Minibinder design against a Fur family transcriptional regulator

An arginine on a helix near the target's N-terminus stood at the heart of this site, with a tyrosine and a serine beside it and two aspartates on a neighbouring helix. The target was a Fur family transcriptional regulator from Cytophagales, possibly a single domain of it. Every structure and binding effect described here was a computational prediction, not a measurement.

Target sequence: MLVYSELRQMLKDHGLRVTDCRLDVLSIFKASKHALTSRHLEDELTGYDRVTLFRTLNSFIENGVVHKIPDDSGIARYGICDEQCAPKDHHHDHVHFKCTDCGHVDCLPNYSVPHMDIPGYLIHETKMIMNGLCKSCYSK

Starting 73-residue binder: SRAPTDREIEALFDALDDLYRALGDPRVREVALRLAARVIEILERIRERGELSPTRRRDFASLKREIAERARQ

Modelled complex:
Amino acid sequence: MLVYSELRQMLKDHGLRVTDCRLDVLSIFKASKHALTSRHLEDELTGYDRVTLFRTLNSFIENGVVHKIPDDSGIARYGICDEQCAPKDHHHDHVHFKCTDCGHVDCLPNYSVPHMDIPGYLIHETKMIMNGLCKSCYSK
Amino acid sequence: SRAPTDREIEALFDALDDLYRALGDPRVREVALRLAARVIEILERIRERGELSPTRRRDFASLKREIAERARQ
């Protein structure tokens, strides 16, 4: 398993110098099946203070490593951008799914947000999050 | 004998990444293995002196394992 070599390459591909914090944060994102919160990062990476983790996360957003996921809960969540996300074109809309049982949020990149034309409106972006039971909770 | 800088450690890992990729090319595989062994020896000395961060120690251990695995192919 080429965990760290892949992480270093991802950072270099997005114009970021390799640092310990960036490697550790990116490792958490790569290992996760779900969108992460900044609190999750703080809980997993107790060796870094909150300011350092927040700066790292912002740097990842600015450079297209991760994206902020729409959510009405007031808690920001983040996921790794897929290979087709361009750094300057972060308006590639994805379907997200929030499980009402376990609370996890997943990015569903294989499904497109439906396109709508609404007369009289200029739509800049469409954000879609569905609520229901994830695969794991549904099959219990 | 002096502690390596962050830039020097970064360069050693970058070199090892490049050499790992070169192992996939049969024309240079033998040379890449010998060079990778040299870089590993350097990083091993740095680790033994306590001069790799915990993150870099995990990184090094993982990369050594992957190189050894590809070397058996």
């Amino acid at each position: 398993m080429l965990v760290y070599s892949e992480l270093r390459q991802m950072l270099k591909d997005h114009g970021l110098r390799v640092t310990d914090c960036r490697l550790d944060v990116l490792s958490i994102f790569k290992a996760s099946k779900h969108a992460l919160t900044s609190r999750h990062l703080e809980d997993e990476l107790t060796g870094y203070d909150r300011v350092t983790l927040f700066r790292t996360l912002n740097s990842f957003i600015e450079n297209g490593v991760v994206h902020k996921i729409p959510d009405d809960s007031g808690i920001a969540r983040y996921g790794i951008c897929d290979e087709q996300c361009a750094p300057k074109d972060h308006h590639h809309d994805h379907v997200h799914f929030k499980c009402t049982d376990c609370g996890h949020v997943d990015c569903l990149p294989n499904y497109s947000v439906p396109h709508m034309d609404i007369p009289g409106y200029l739509i800049h972006e469409t954000k879609m999050i569905m609520n229901g039971l994830c695969k794991s909770c549904y099959s219990k | 004998s002096r502690a390596p800088t962050d830039r020097e450690i970064e360069a050693l890992f970058d070199a090892l990444d490049d050499l790992y990729r070169a192992l996939g090319d049969p024309r240079v595989r033998e040379v890449a293995l010998r060079l990778a062994a040299r870089v590993i020896e350097i990083l091993e000395r740095i680790r033994e002196r306590g001069e790799l961060s915990p993150t870099r120690r995990r990184d090094f251990a993982s990369l050594k394992r992957e190189i050894a695995e590809r070397a058996r192919q």

The binder met the target mainly through helices 1 and 3. Each step edited the template, meaning the best design so far. Below, edited residues are the binder's and the partners they touched are the target's.

Step 1 made E10S and R56F. Glu10 in helix 1 had formed a salt bridge with Arg17, and Arg56 in helix 3 another with Asp20, while lying near the like-charged Arg8. With these edits, the binder was predicted to grip the target far worse. No reliable pose emerged, perhaps because two charge pairs went at once. The starting design remained the template.

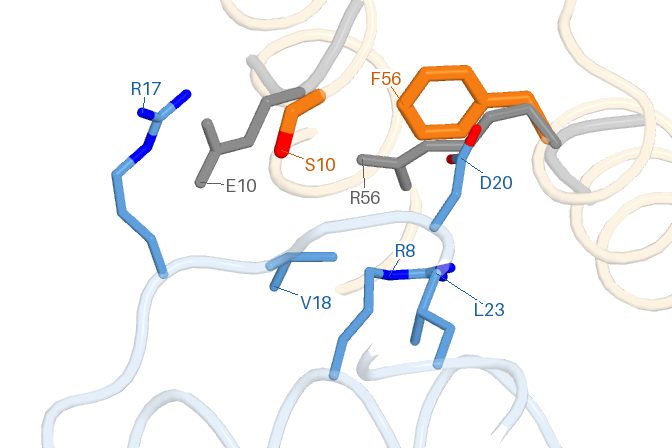
E10S and R56F overlaid on the template's pose near Arg17 and Asp20, with old side chains gray, new ones orange and target residues blue. These views use one predicted model apiece and draw its polar contacts as dashes; the text follows the consensus of the predictions, so the two can differ.

Step 2 made D17E, S53L and E66G. Asp17 had engaged Ser5 and Arg8, loop residue Ser53 had hydrogen-bonded to Asp20, and Glu66 had bonded to the Met1 backbone and rested against Met1 and Leu2. Introducing these edits sharply decreased predicted affinity, and they were dropped. The binder's placement became uncertain, plausibly because leucine and glycine lack hydrogen-bonding side chains.

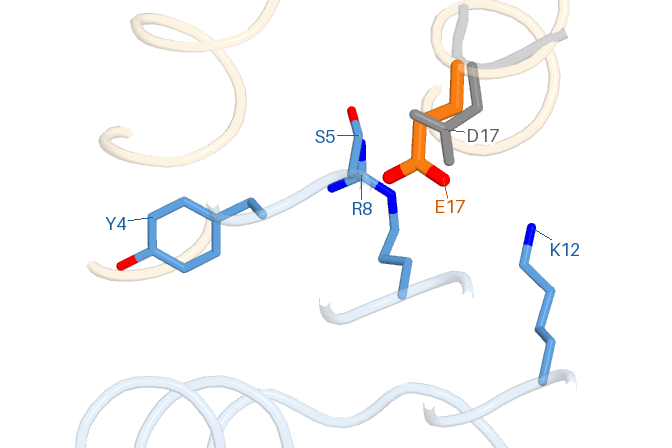
D17E overlaid on the template's pose near Ser5 and Arg8.

Step 3 made F13E and T55H. Phe13 had lain against Arg8, while Thr55 had nestled among Asp20, Leu23 and Asp24, hydrogen-bonding to the last. Per the model, binding moved steeply downward, so the template stood. The new contacts were unresolved, but histidine may have been too bulky for threonine's niche.

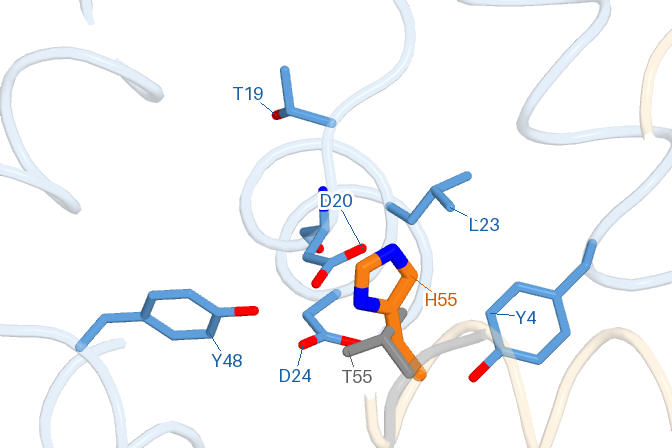
T55H overlaid on the template's pose near Asp20, Leu23 and Asp24.

Step 4 made D17M and R58Y. Asp17 had held Ser5 and Arg8, and Arg58 had lain against Tyr4, hydrogen-bonded to it and paired with Asp24. This binder was expected to grip far worse and was set aside. It had no dependable pose, and losing a salt bridge on each helix was one possible cause.

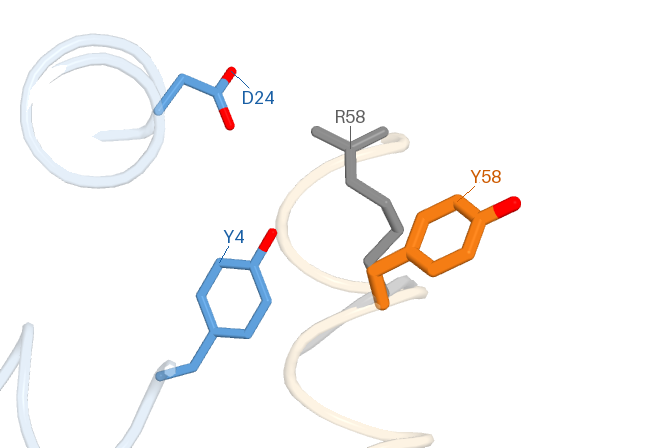
R58Y overlaid on the template's pose near Tyr4 and Asp24.

Step 5 made D14G, D17S and E66R. Asp14 had paired with Lys12, Asp17 with Arg8, and Glu66 had touched the target's first two residues. The edits greatly decreased computed affinity and were not kept. No convincing complex formed, perhaps because three acids were removed, two of them facing basic residues.

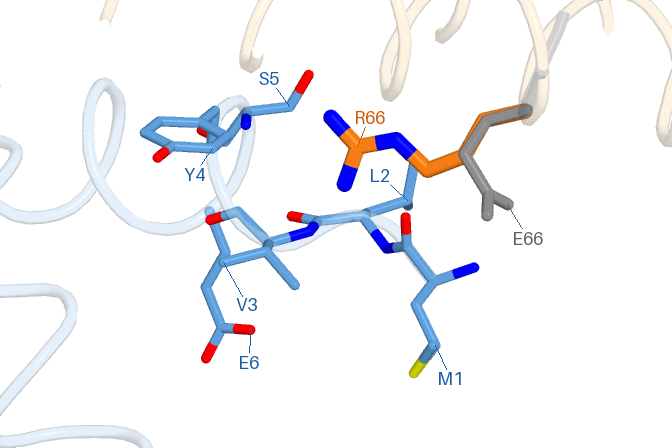
E66R overlaid on the template's pose near target residues Met1 to Glu6.

Step 6 made R56M and S62V. Arg56 had paired with Asp20, and Ser62 had hydrogen-bonded to the Met1 backbone. Modelled binding fell a long way, leaving the template unchanged. The pose was unsettled. As in step 1, relieving the like-charge contact with Arg8 may not have repaid the lost salt bridge.

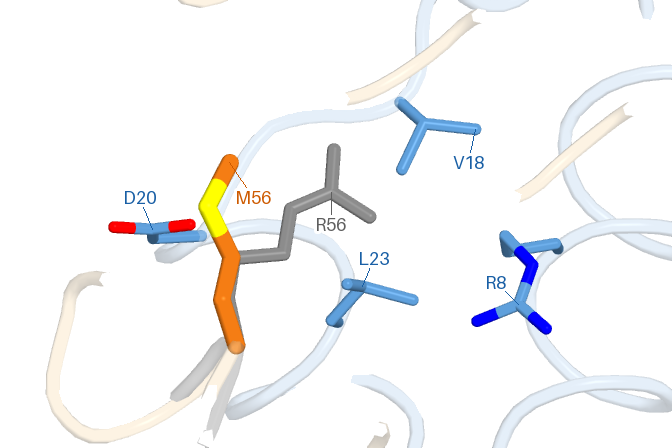
R56M overlaid on the template's pose near Arg8 and Asp20.

Step 7 made D14N, R58T and E66N, at positions that had touched Lys12, Tyr4 and Asp24, and Met1 and Leu2, respectively. The predicted grip was worse, and the edits were discarded. The new contacts could not be trusted, but neutral polar groups probably could not stand in for the charged ones.

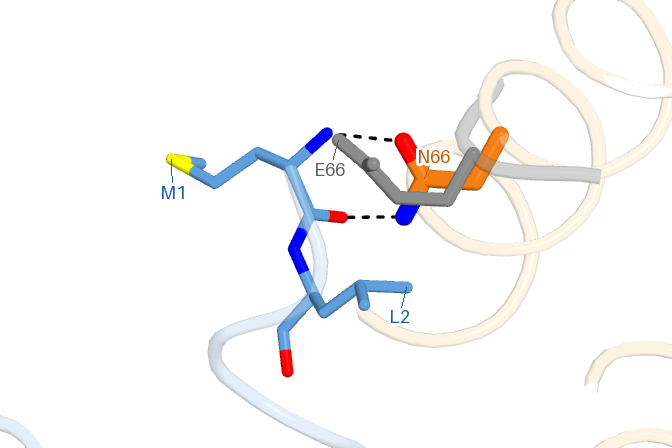
E66N near Met1 and Leu2.

Step 8 made D14W and Y20L. Asp14 had paired with Lys12, and Tyr20 in helix 1 had leaned on Leu2. Introducing the pair decreased predicted affinity, so neither was adopted. There was no firm pose, and the missing charge opposite Lys12 was a likely contributor.

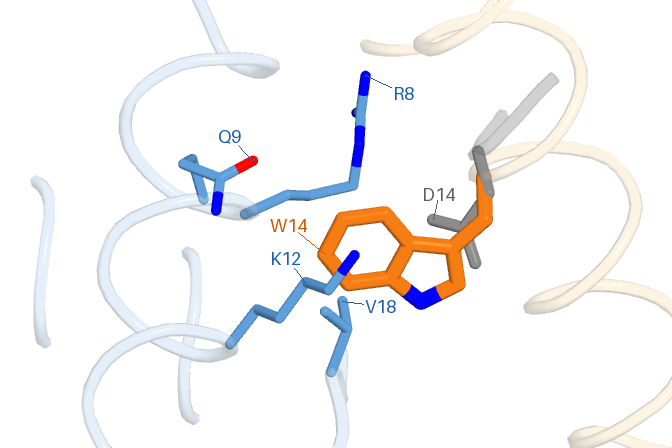
D14W near Arg8, Gln9 and Lys12.

Step 9 made F13W and D14Q, altering neighbours that had touched Arg8 and Lys12. Per the model, binding dropped steeply, and the template stayed. With no reliable pose, crowding by the larger ring could not be told apart from loss of the acid.

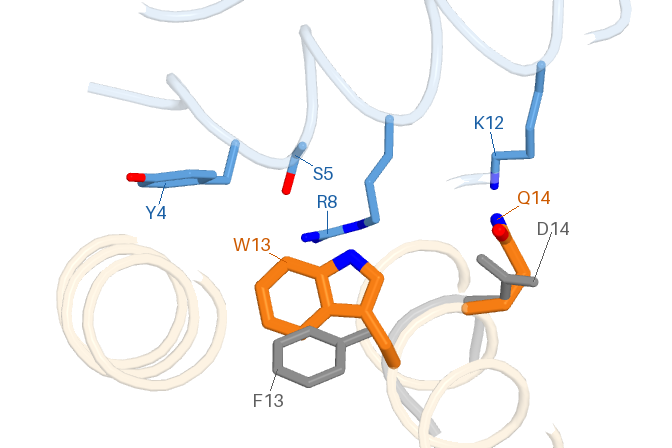
F13W and D14Q overlaid on the template's pose near Arg8 and Lys12.

Step 10 made E10N and F13I. Glu10 had paired with Arg17, and Phe13 had rested on Arg8. With these edits, the binder was predicted to grip better, and it became the template. Asn10 hydrogen-bonded to the Val18 backbone, and Ile13 still lay against Arg8. The binder's Arg56 gained contact with Leu23, and its Arg7 left the like-charged Arg17. A backbone hydrogen bond and less repulsion may have outweighed the lost salt bridge, though neither edit was tested alone.

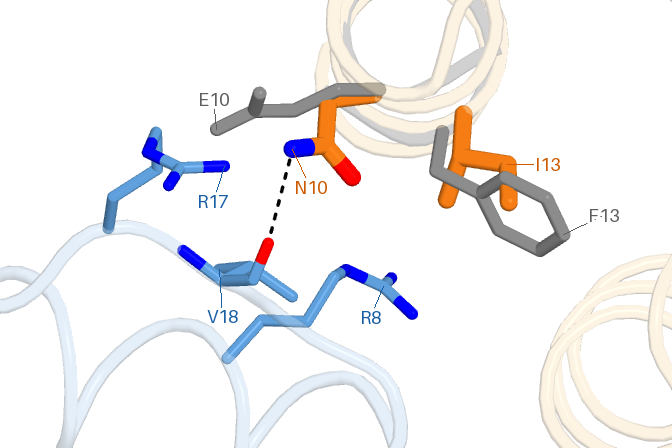
E10N and F13I near Arg8, Arg17 and Val18.

Step 11 made N10M, D17L and S62N. Asn10 had bonded to the Val18 backbone, Asp17 had engaged Ser5 and Arg8, and Ser62 had only grazed Val3 and Tyr4. The edits greatly decreased expected affinity and were dropped. No clear pose remained, possibly in part because methionine could not supply asparagine's hydrogen bond.

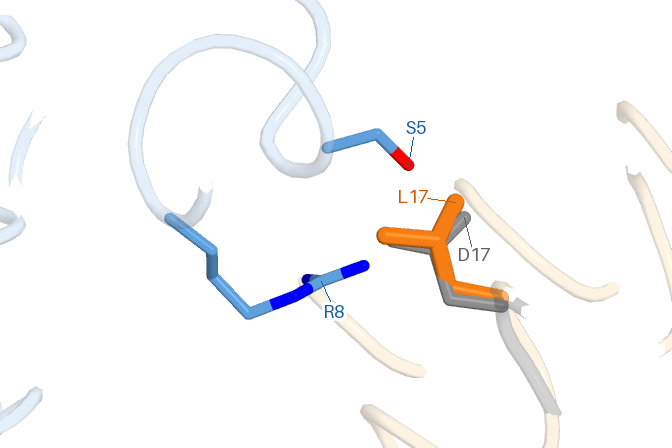
D17L overlaid on the template's pose near Ser5 and Arg8.

Step 12 made T55E and D59E. Thr55 had sat among Asp20, Leu23 and Asp24, while Asp59 had touched Tyr4 and paired with Arg8. Computed binding moved far downward, and the step 10 template held. The pose was uncertain, but a glutamate between two aspartates would likely have been repelled.

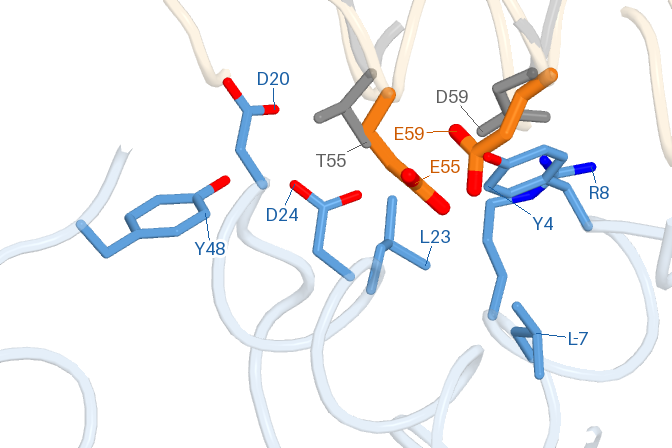
T55E and D59E overlaid on the template's pose near Arg8, Asp20 and Asp24.

Step 13 made D17W and R58E. Asp17 had engaged Ser5 and Arg8, and Arg58 had held Tyr4 and Asp24. This binder was predicted to grip far worse and was not kept. It found no trustworthy pose. Reversing the charge opposite Asp24 probably hurt, and tryptophan may have crowded Ser5.

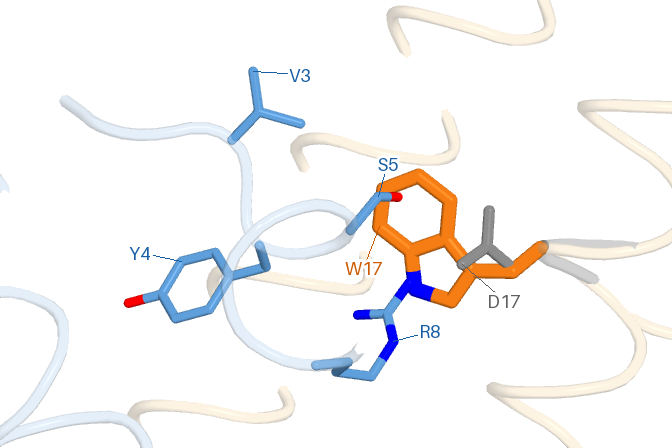
D17W overlaid on the template's pose near Ser5 and Arg8.

Step 14 made Y20L, D59E and F60L. Asp59 had touched Tyr4 and Arg8, while neither Tyr20 nor Phe60 had lasting target contact in this template. Introducing the three increased predicted affinity, and all were carried forward. Glu59 kept both partners, Leu20 brushed Ser5, and Leu60 stayed clear of the target. The binder's Asp6 paired with Arg17, though close to Asp20, and Asn10 switched from Val18 to Arg8. Asp17 lost its bridge to Arg8, and Arg56 left Leu23. These mixed changes did not clearly explain the gain. They did suggest that D14W and T55E had been the liabilities in steps 8 and 12.

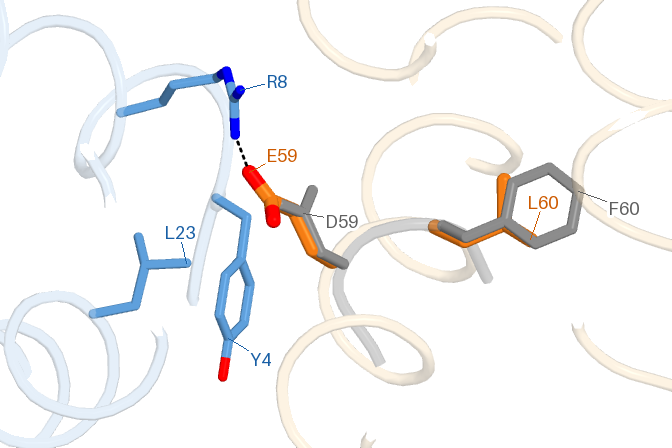
D59E and F60L near Tyr4, Arg8 and Leu23.

Step 15 made I13F and D17V. Ile13 had lain against Arg8, and Asp17 had retained only its hydrogen bond to Ser5. Per the model, binding moved upward, giving a new template. The restored Phe13 rested on Arg8, and Val17 and the binder's Leu63 both settled against Ser5. Asn10 regained the Val18 backbone and Arg56 regained Leu23, while Arg58 lost its hydrogen bond to Tyr4. With its salt bridge already gone, position 17 may have been ready for a compact nonpolar group, although the two edits could not be credited separately.

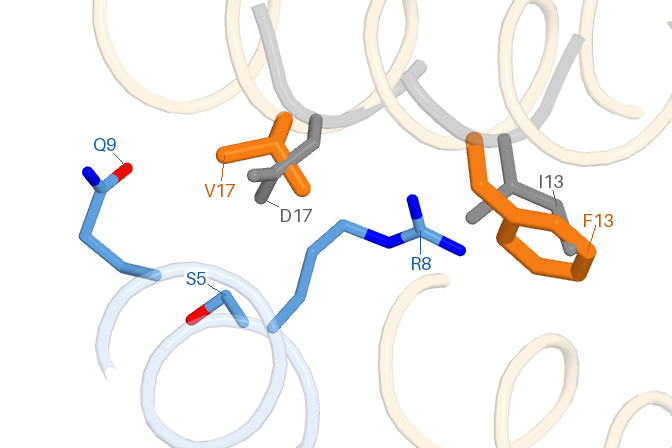
D17V and I13F near Ser5, Arg8 and Gln9.

Step 16 made D14L and E66Q. Asp14 by now bridged both Arg8 and Lys12, while Glu66 touched Val3 and hydrogen-bonded to the backbone and side chain of Ser5. The predicted grip was far worse, and the edits were dropped. No dependable pose survived, perhaps because leucine gave up two salt bridges and glutamine accepted hydrogen bonds less well than glutamate.

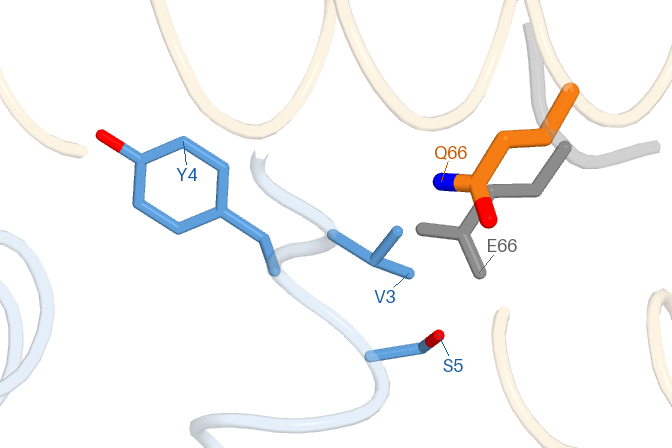
E66Q near Val3, Tyr4 and Ser5.

The best design was that of step 15, carrying E10N, D17V, Y20L, D59E and F60L. It was predicted to bind far better than the start, with a confidently modelled interface.

Final binder: SRAPTDREINALFDALVDLLRALGDPRVREVALRLAARVIEILERIRERGELSPTRRRELASLKREIAERARQ

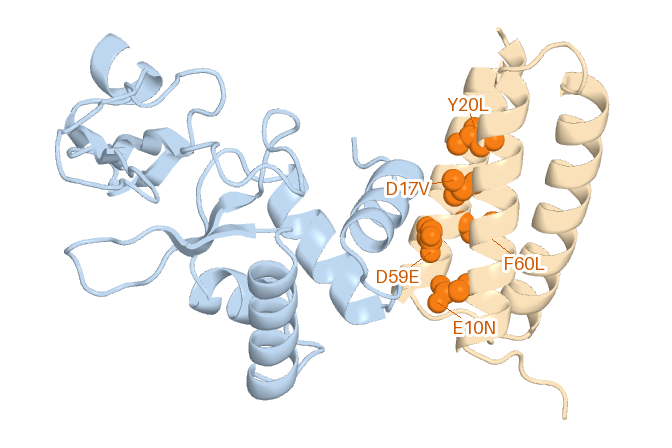
The final complex, with the target pale blue, the binder pale orange and side chains that differ from the start as orange spheres.

The predictions favored surrounding the target's Arg8 with acids at binder positions 14 and 59, phenylalanine or isoleucine at 13, and an asparagine at 10 that also reached the Val18 backbone. Facing Asp20 and Asp24, they favored arginines at 56 and 58 and small hydroxyl side chains at 53 and 55. The target's Tyr4 and Ser5 were best met by Val17, Ser62, Leu63 and Glu66. Since edits always came in groups, these preferences remained inferences. The changes to avoid were removing the charge at 14, 56, 58 or 66, placing a bulky or acidic group at 55, and putting anything larger than valine or aspartate at 17, as every variant that did so was predicted to bind worse.